Editing a nanobody against an IrrE N-terminal-like domain-containing protein

The target, an IrrE N-terminal-like domain-containing protein from Bacillota: MMMRRKMMTCNEVDKPNFKKVLEKANDILVSSYMINTFPFSVTKVIKEKTNIVCRSYLKAGMYGVDINAFGSKDAIYQVYNGKGIIFYNEKIPWKERQRFSLNHELGHYIMQHDLDNKEMYDVYEVEANFFAAQMLMPEQVINELLKRGKTINEKNLVSWFNVSKAAARKRLETLRKIDFNNRTYEENMVDQSILLKFQTFIDSIAPRKADYYDPYFEEELQRERDSWI

The starting nanobody, numbered sequentially rather than by an antibody scheme: EVQLVESGGGLVQAGGSLRLFCAASGFTIEYANISWLRQAPGKRREWVALIEYDGDTYYADSVKDRFTISRDNAKNTVSLQMNSLKPEDTAIYFCARNRHGAEPDDIGAADYWGQGTQVTVSS

Predicted structure:
Amino acid sequence: MMMRRKMMTCNEVDKPNFKKVLEKANDILVSSYMINTFPFSVTKVIKEKTNIVCRSYLKAGMYGVDINAFGSKDAIYQVYNGKGIIFYNEKIPWKERQRFSLNHELGHYIMQHDLDNKEMYDVYEVEANFFAAQMLMPEQVINELLKRGKTINEKNLVSWFNVSKAAARKRLETLRKIDFNNRTYEENMVDQSILLKFQTFIDSIAPRKADYYDPYFEEELQRERDSWI
Amino acid sequence: EVQLVESGGGLVQAGGSLRLFCAASGFTIEYANISWLRQAPGKRREWVALIEYDGDTYYADSVKDRFTISRDNAKNTVSLQMNSLKPEDTAIYFCARNRHGAEPDDIGAADYWGQGTQVTVSS
Repeated sequence: MMMRRKMMTCNEVDKPNFKKVLEKANDILVSSYMINTFPFSVTKVIKEKTNIVCRSYLKAGMYGVDINAFGSKDAIYQVYNGKGIIFYNEKIPWKERQRFSLNHELGHYIMQHDLDNKEMYDVYEVEANFFAAQMLMPEQVINELLKRGKTINEKNLVSWFNVSKAAARKRLETLRKIDFNNRTYEENMVDQSILLKFQTFIDSIAPRKADYYDPYFEEELQRERDSWI
Repeated sequence: EVQLVESGGGLVQAGGSLRLFCAASGFTIEYANISWLRQAPGKRREWVALIEYDGDTYYADSVKDRFTISRDNAKNTVSLQMNSLKPEDTAIYFCARNRHGAEPDDIGAADYWGQGTQVTVSS
């Protein structure tokens, strides 16, 4: 009975685990020696954090990989002699597309996704995309820029983080659903670590102003976040 | 094993309404991005609507304010409510599962779709 009913539906443990995704991404953002500003080299992060080798797919023939199997894909994961290899299309003129695709694949690895599980495909894709978005456009950095008086819109996200318009638009949509005023103590500690690490990047966009208290300021910030689409 | 089956098509007079259904099996629709596409005789397939995994919806300009896409997670279905139908809406309608991260109107993002259901709007 119960097993037959569950064959047709996903239970709560099969939902996207956004908290775990954020924890894993934030740990890498804080700890990586290869992430000091935005944008950053994703292939260097993959080399630092995994045993996965990144190769241009122009070299795929050396590993016996059929280049025609790439089709229109930006990257493909293969196993060669027991080692994971990501082949990527270095000729794509849109470097922001490459960075997103590589972070997406890193997200699958970090989250230990079983990509052969077709039933979980959508959940795994939601998690990997959310991971990539957090790695490329950290919510803590964006919220600090907002606090410093910057307008958070698609154009500015593209300019500051060198991401695609599509990635920036989706980030705005997902960010407006976050309550930045309801963070645990542990979450606040991680947030402060991220802000400290990227202080030079943030200061280059929005130099720090003198401290100022306005009891209505957070309401204004939340109205601005609510307008993001 | 991933399957999408459309139903609810038929013949209706201009100004009438129809509700299409898309039943999914082999995956859970709750976290999927599901689109409706249509293809009129002698024309290229075109995008109609999308519902994303988080509930956000998008519509082609030609159907905006007339069509409503919705999801029923308990039944593992997506539906398309079509109101104020026009002869120009005559087409075979397909539901499709879209890859994540694609633009809402990107027809090439569909990796699975069904056989389609015929909608005919008489003048």

All structures and binding changes here are computed predictions, not observations.

Give me a call on the nanobody edits His100 to Pro and Ala110 to Leu: keep, cut, or indifferent? Cut; predicted binding worsens sharply. Both sit in CDR3, where His100 hydrogen-bonds to target Asp122 and rests against Glu125, while Ala110 has no lasting contact. The variant finds no reliable placement, perhaps because proline cannot donate that bond.

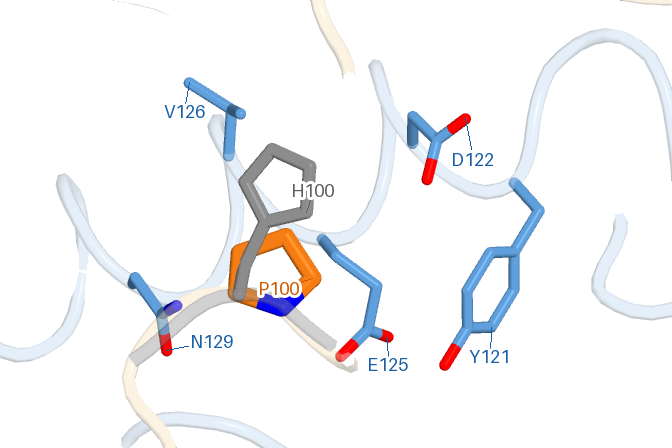
His100 to Pro, with the old side chain gray, the new one orange, and target residues including Asp122 and Glu125 blue. In every panel, a dashed line is a polar contact in that particular model; some don't hold up in repeat predictions, and the text doesn't count them.

Is Gly26 to Ser with Tyr53 to Phe likely to strengthen binding? Yes, the prediction improves, and this design becomes the running best. In CDR1, Ser26 settles against target Glu119, which glycine only grazes; in CDR2, Phe53 keeps tyrosine's contact with target Val126. The nanobody shifts, bringing its Val2 onto target Glu119 and letting its Arg97 hydrogen-bond to the backbone of target Lys118. Either edit could be responsible.

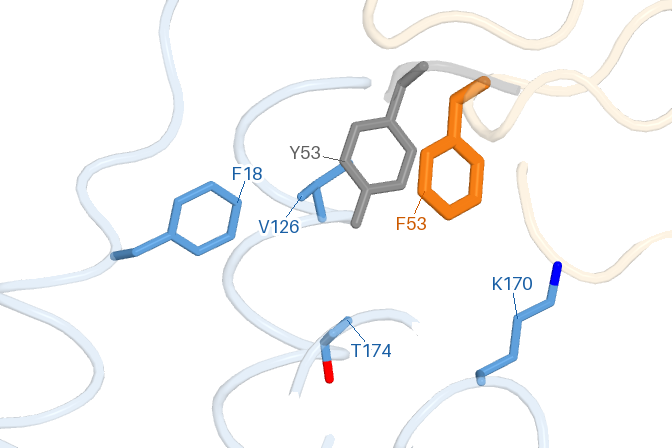
Tyr53 to Phe, with target Phe18, Val126, Lys170 and Thr174.

Would a variant with Asn98 to Lys and His100 to Phe bind more weakly than the running best, or more strongly? Much more weakly, the model predicts, with no convincing fit. In CDR3, Asn98 only brushes target Tyr121, but His100 hydrogen-bonds to both Tyr121 and Asp122. Phenylalanine lacks histidine's ring nitrogens, so lost polar bonding is a plausible cause.

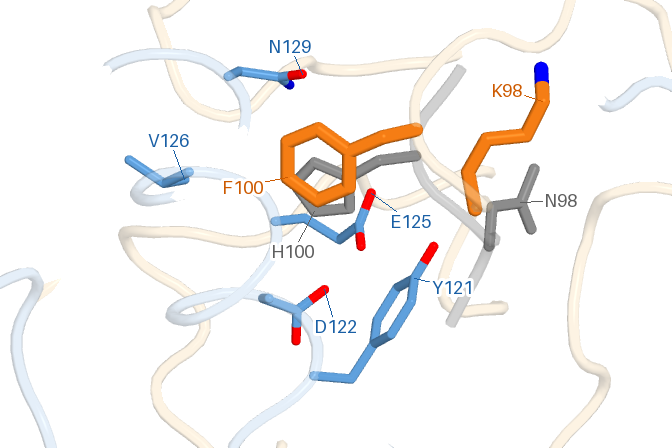
His100 to Phe and Asn98 to Lys, with target Tyr121, Asp122 and Glu125.

Any binding benefit from Ser26 to Gln with Asn98 to Leu? None; the pair is a predicted liability. Gln26 still lies against target Glu119, and Leu98 gives up a faint contact with target Tyr121. These small differences do not clearly explain the decline.

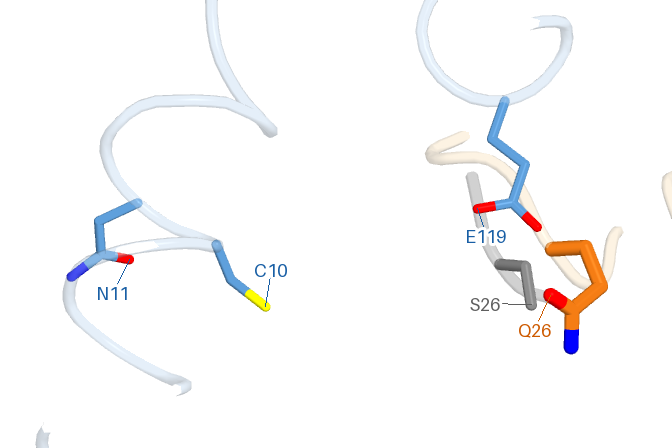
Ser26 to Gln, with target Cys10, Asn11 and Glu119.

How does Ala32 to Leu with Arg97 to Ser change affinity for the target? It greatly lowers predicted affinity, leaving the placement uncertain. Ala32 in CDR1 sits against target Asp122, while Arg97 in CDR3 forms a salt bridge with that aspartate and also contacts target Lys118 and Tyr121. Serine lacks arginine's reach and charge, and leucine may crowd the same spot.

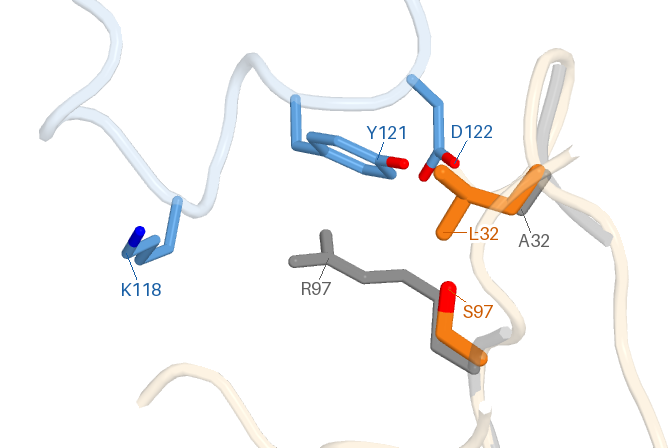
Arg97 to Ser and Ala32 to Leu, overlaid on the earlier pose, with target Lys118, Tyr121 and Asp122.

What is your call on Asn33 to Pro with Asp56 to Ser: keep, cut, or indifferent? Indifferent; modelled binding is about flat, so the running best stays. Either residue at CDR1 position 33 just grazes target Asp122. In CDR2, serine trades a salt bridge to target Lys170 for glancing contacts with Arg176 and Lys177. The nanobody shifts, gaining contacts at target Asn11 and Val13 that may offset losses at Glu119 and Asp122.

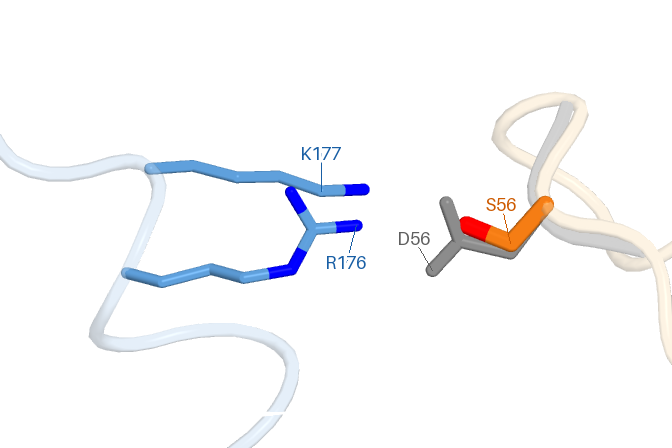
Asp56 to Ser, with the old binder laid onto the new pose beside target Arg176 and Lys177.

Is Ser26 to Gly with His100 to Pro likely to strengthen binding? No, it is predicted to weaken it severely, and no dependable pose emerges. The edits remove the side chains meeting target Glu119 and bonding to target Asp122. Since the starting design docks with Gly26, proline is the stronger suspect.

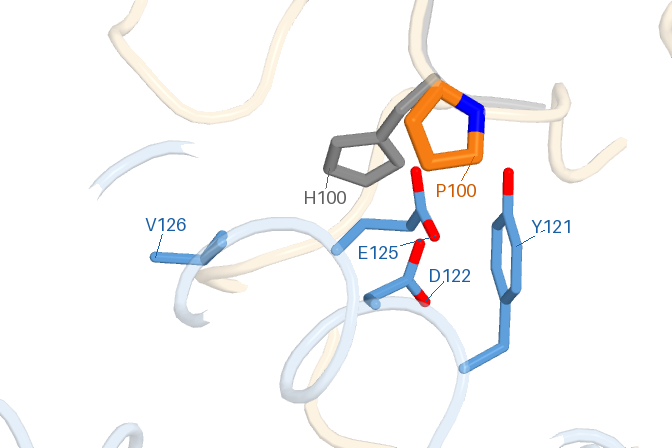
His100 to Pro, overlaid on the earlier pose, with target Tyr121, Asp122 and Glu125.

Would Ser26 to Gly with His100 to Arg make binding weaker or stronger than in the running best? Far weaker, by prediction, with no settled placement. Arginine's charge might seem suited to target Asp122 and Glu125, but its long chain may not fit where histidine's compact ring does. Losing serine's contact with target Glu119 could also contribute.

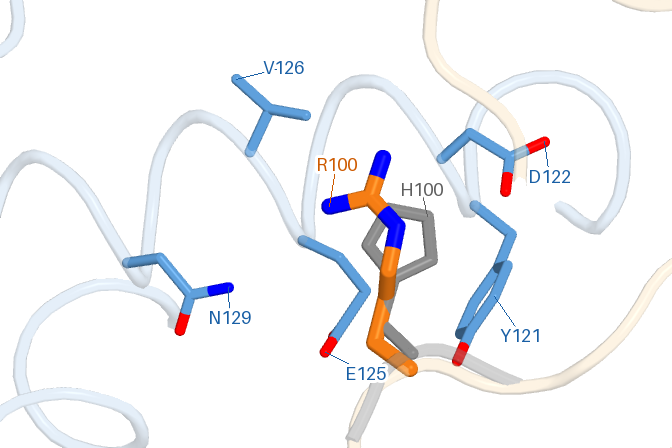
His100 to Arg, overlaid on the earlier pose, with target Asp122, Glu125 and Asn129.

Any binding benefit from Asp54 to Trp with Tyr112 to Glu? None; the model finds a large liability. In CDR2, tryptophan exchanges a salt bridge to target Lys170 for packing against Phe18, Thr174 and Lys177. In CDR3, Glu112 loses tyrosine's contact with target Lys118 despite its complementary charge. The nanobody shifts, breaking its Asp56 salt bridge and its Val2 and Ser26 contacts with target Glu119, and the new packing apparently cannot compensate.

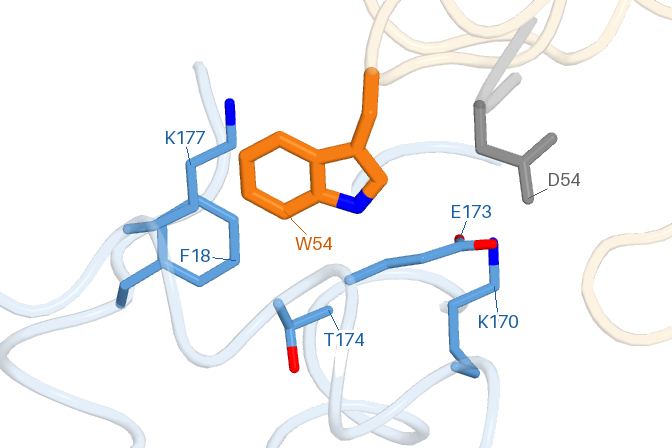
Asp54 to Trp, with target Phe18, Lys170, Thr174 and Lys177.

How does Thr28 to Lys with Tyr31 to Glu change affinity? Computed affinity drops steeply, and the variant cannot be placed reliably. In CDR1, Thr28 only skims target Asp14, whereas Tyr31 lies across target Lys15, Pro16 and Asp122. Glutamate removes that broad ring and may repel Asp122.

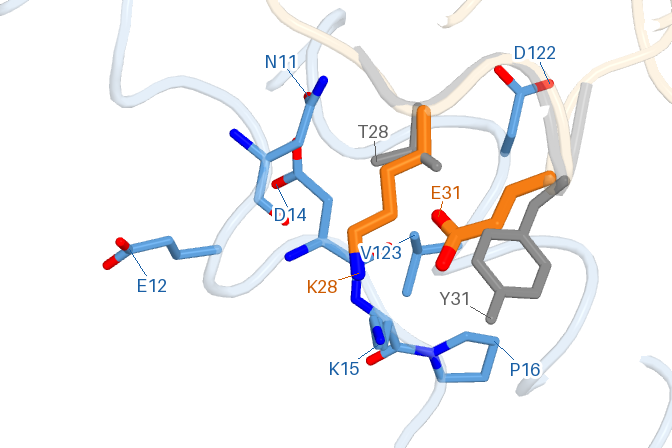
Tyr31 to Glu and Thr28 to Lys, overlaid on the earlier pose, with target Asp14, Lys15, Pro16 and Asp122.

Give me a call on Ala32 to Asn with Tyr112 to Gln: keep, cut, or indifferent? Cut; predicted binding is far worse, with no clear docking position. Asparagine may be too large where Ala32 meets target Asp122, and glutamine removes the ring resting on target Lys118. Their effects cannot be separated.

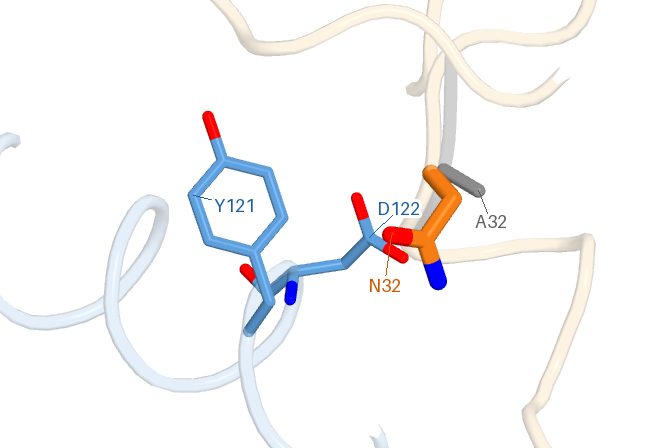
Ala32 to Asn, overlaid on the earlier pose, with target Tyr121 and Asp122.

Is Tyr31 to Arg with Phe53 to Tyr likely to strengthen binding? No, much weaker binding is expected, and the pose becomes doubtful. Tyr53 already meets target Val126 in the starting design, so suspicion falls mainly on Arg31, which may be a poor substitute for a ring against target Lys15 and Pro16.

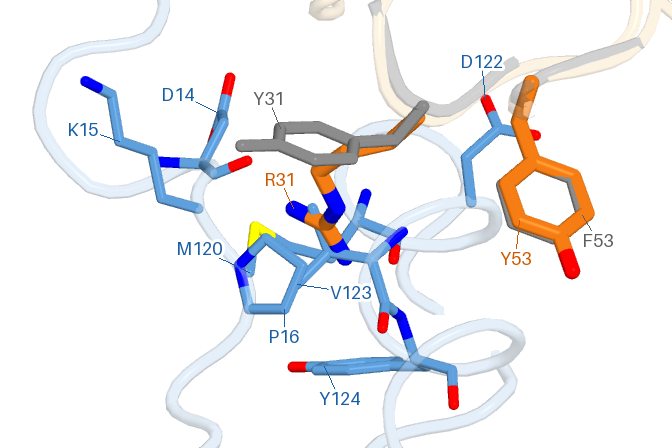
Tyr31 to Arg and Phe53 to Tyr, overlaid on the earlier pose, with target Lys15, Pro16 and Asp122.

Would a variant with Phe53 to Asn and Tyr112 to Phe bind more weakly than the running best, or more strongly? Much more strongly, the model predicts, making it the new running best. Asn53 only brushes target Val126, Phe112 loses steady contact with target Lys118, and the nanobody's His100 adds packing against target Asp122. That closer seating may help, but the contacts do not explain so large a gain or show which edit earns it.

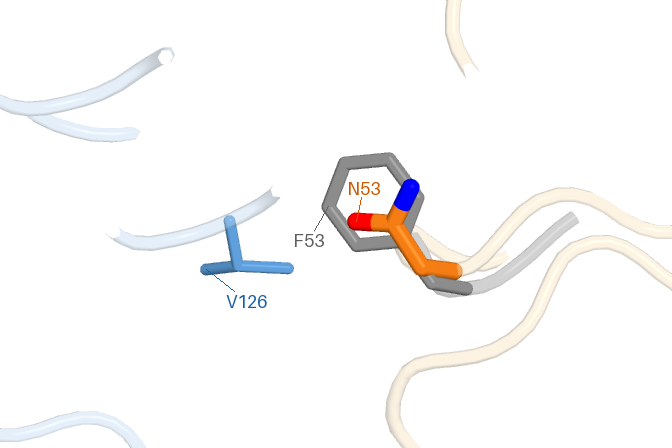
Phe53 to Asn, with target Val126.

Any binding benefit from Arg99 to Ile with His100 to Tyr? None; predicted binding suffers badly, and no trustworthy fit remains. In CDR3, isoleucine removes a positive charge near target Lys73, but also the side chain of a residue that hydrogen-bonds to target Ser72. Tyrosine may be too bulky for histidine's place among target Tyr121, Asp122 and Glu125.

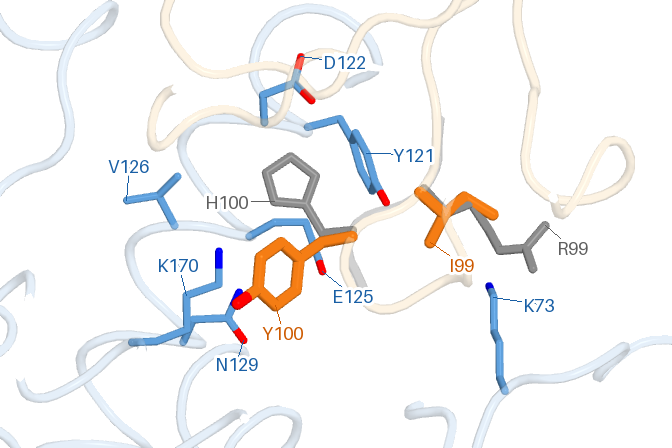
His100 to Tyr and Arg99 to Ile, overlaid on the earlier pose, with target Lys73, Tyr121, Asp122 and Glu125.

How does Ser26 to Tyr with Asn33 to Asp change affinity? It lowers modelled affinity greatly. Tyr26 still meets target Glu119 and Asp33 still grazes target Asp122, but the nanobody's His100 loses its packing against target Tyr121. Repulsion between the two aspartates is possible, though the contacts leave the cause open.

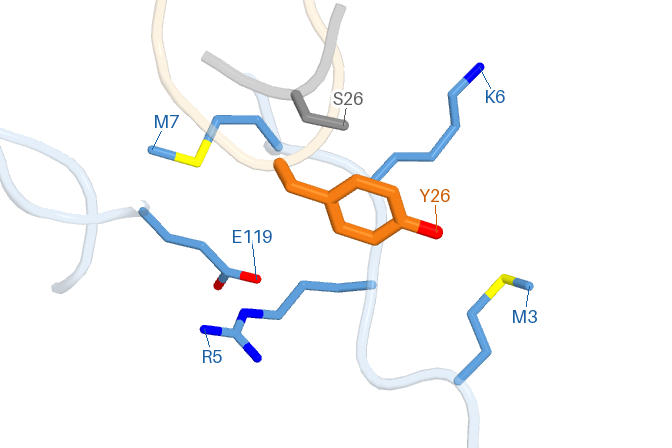
Ser26 to Tyr, with target Met3, Arg5, Lys6, Met7 and Glu119.

The best design overall carries Gly26 to Ser, Tyr53 to Asn and Tyr112 to Phe. It has a confidently modelled interface and is predicted to bind far better than the start: EVQLVESGGGLVQAGGSLRLFCAASSFTIEYANISWLRQAPGKRREWVALIENDGDTYYADSVKDRFTISRDNAKNTVSLQMNSLKPEDTAIYFCARNRHGAEPDDIGAADFWGQGTQVTVSS

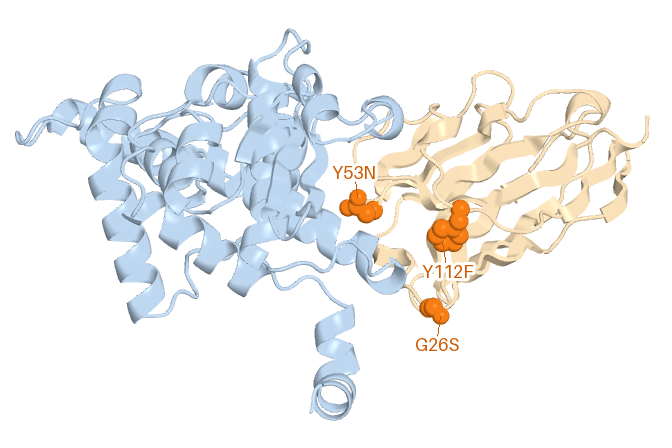
The final complex, with the target pale blue, the nanobody pale orange and side chains that differ from the start as orange spheres.

The predictions favor a binder centered on the target's helical stretch from Lys118 to Glu125. Around target Asp122, they favor a positive Arg97, a compact hydrogen-bonding His100, a small Ala32 and an aromatic Tyr31 that also covers target Lys15 and Pro16. The binder's Val2, Ser26 and Phe27 meet target Glu119, its Arg99 bonds to target Ser72, and its acidic Glu52, Asp54 and Asp56 pair with target Lys170, though Asp56 appears replaceable. Asn53 and Phe112 are favored together despite little direct contact.

Because the edits come in pairs, single-position preferences remain inferences. On that footing, the predictions argue against replacing the binder's His100 or Arg97, putting a charge at 31, enlarging 32, trading Asp54 for a bulky ring, or combining a large residue at 26 with an acid at 33.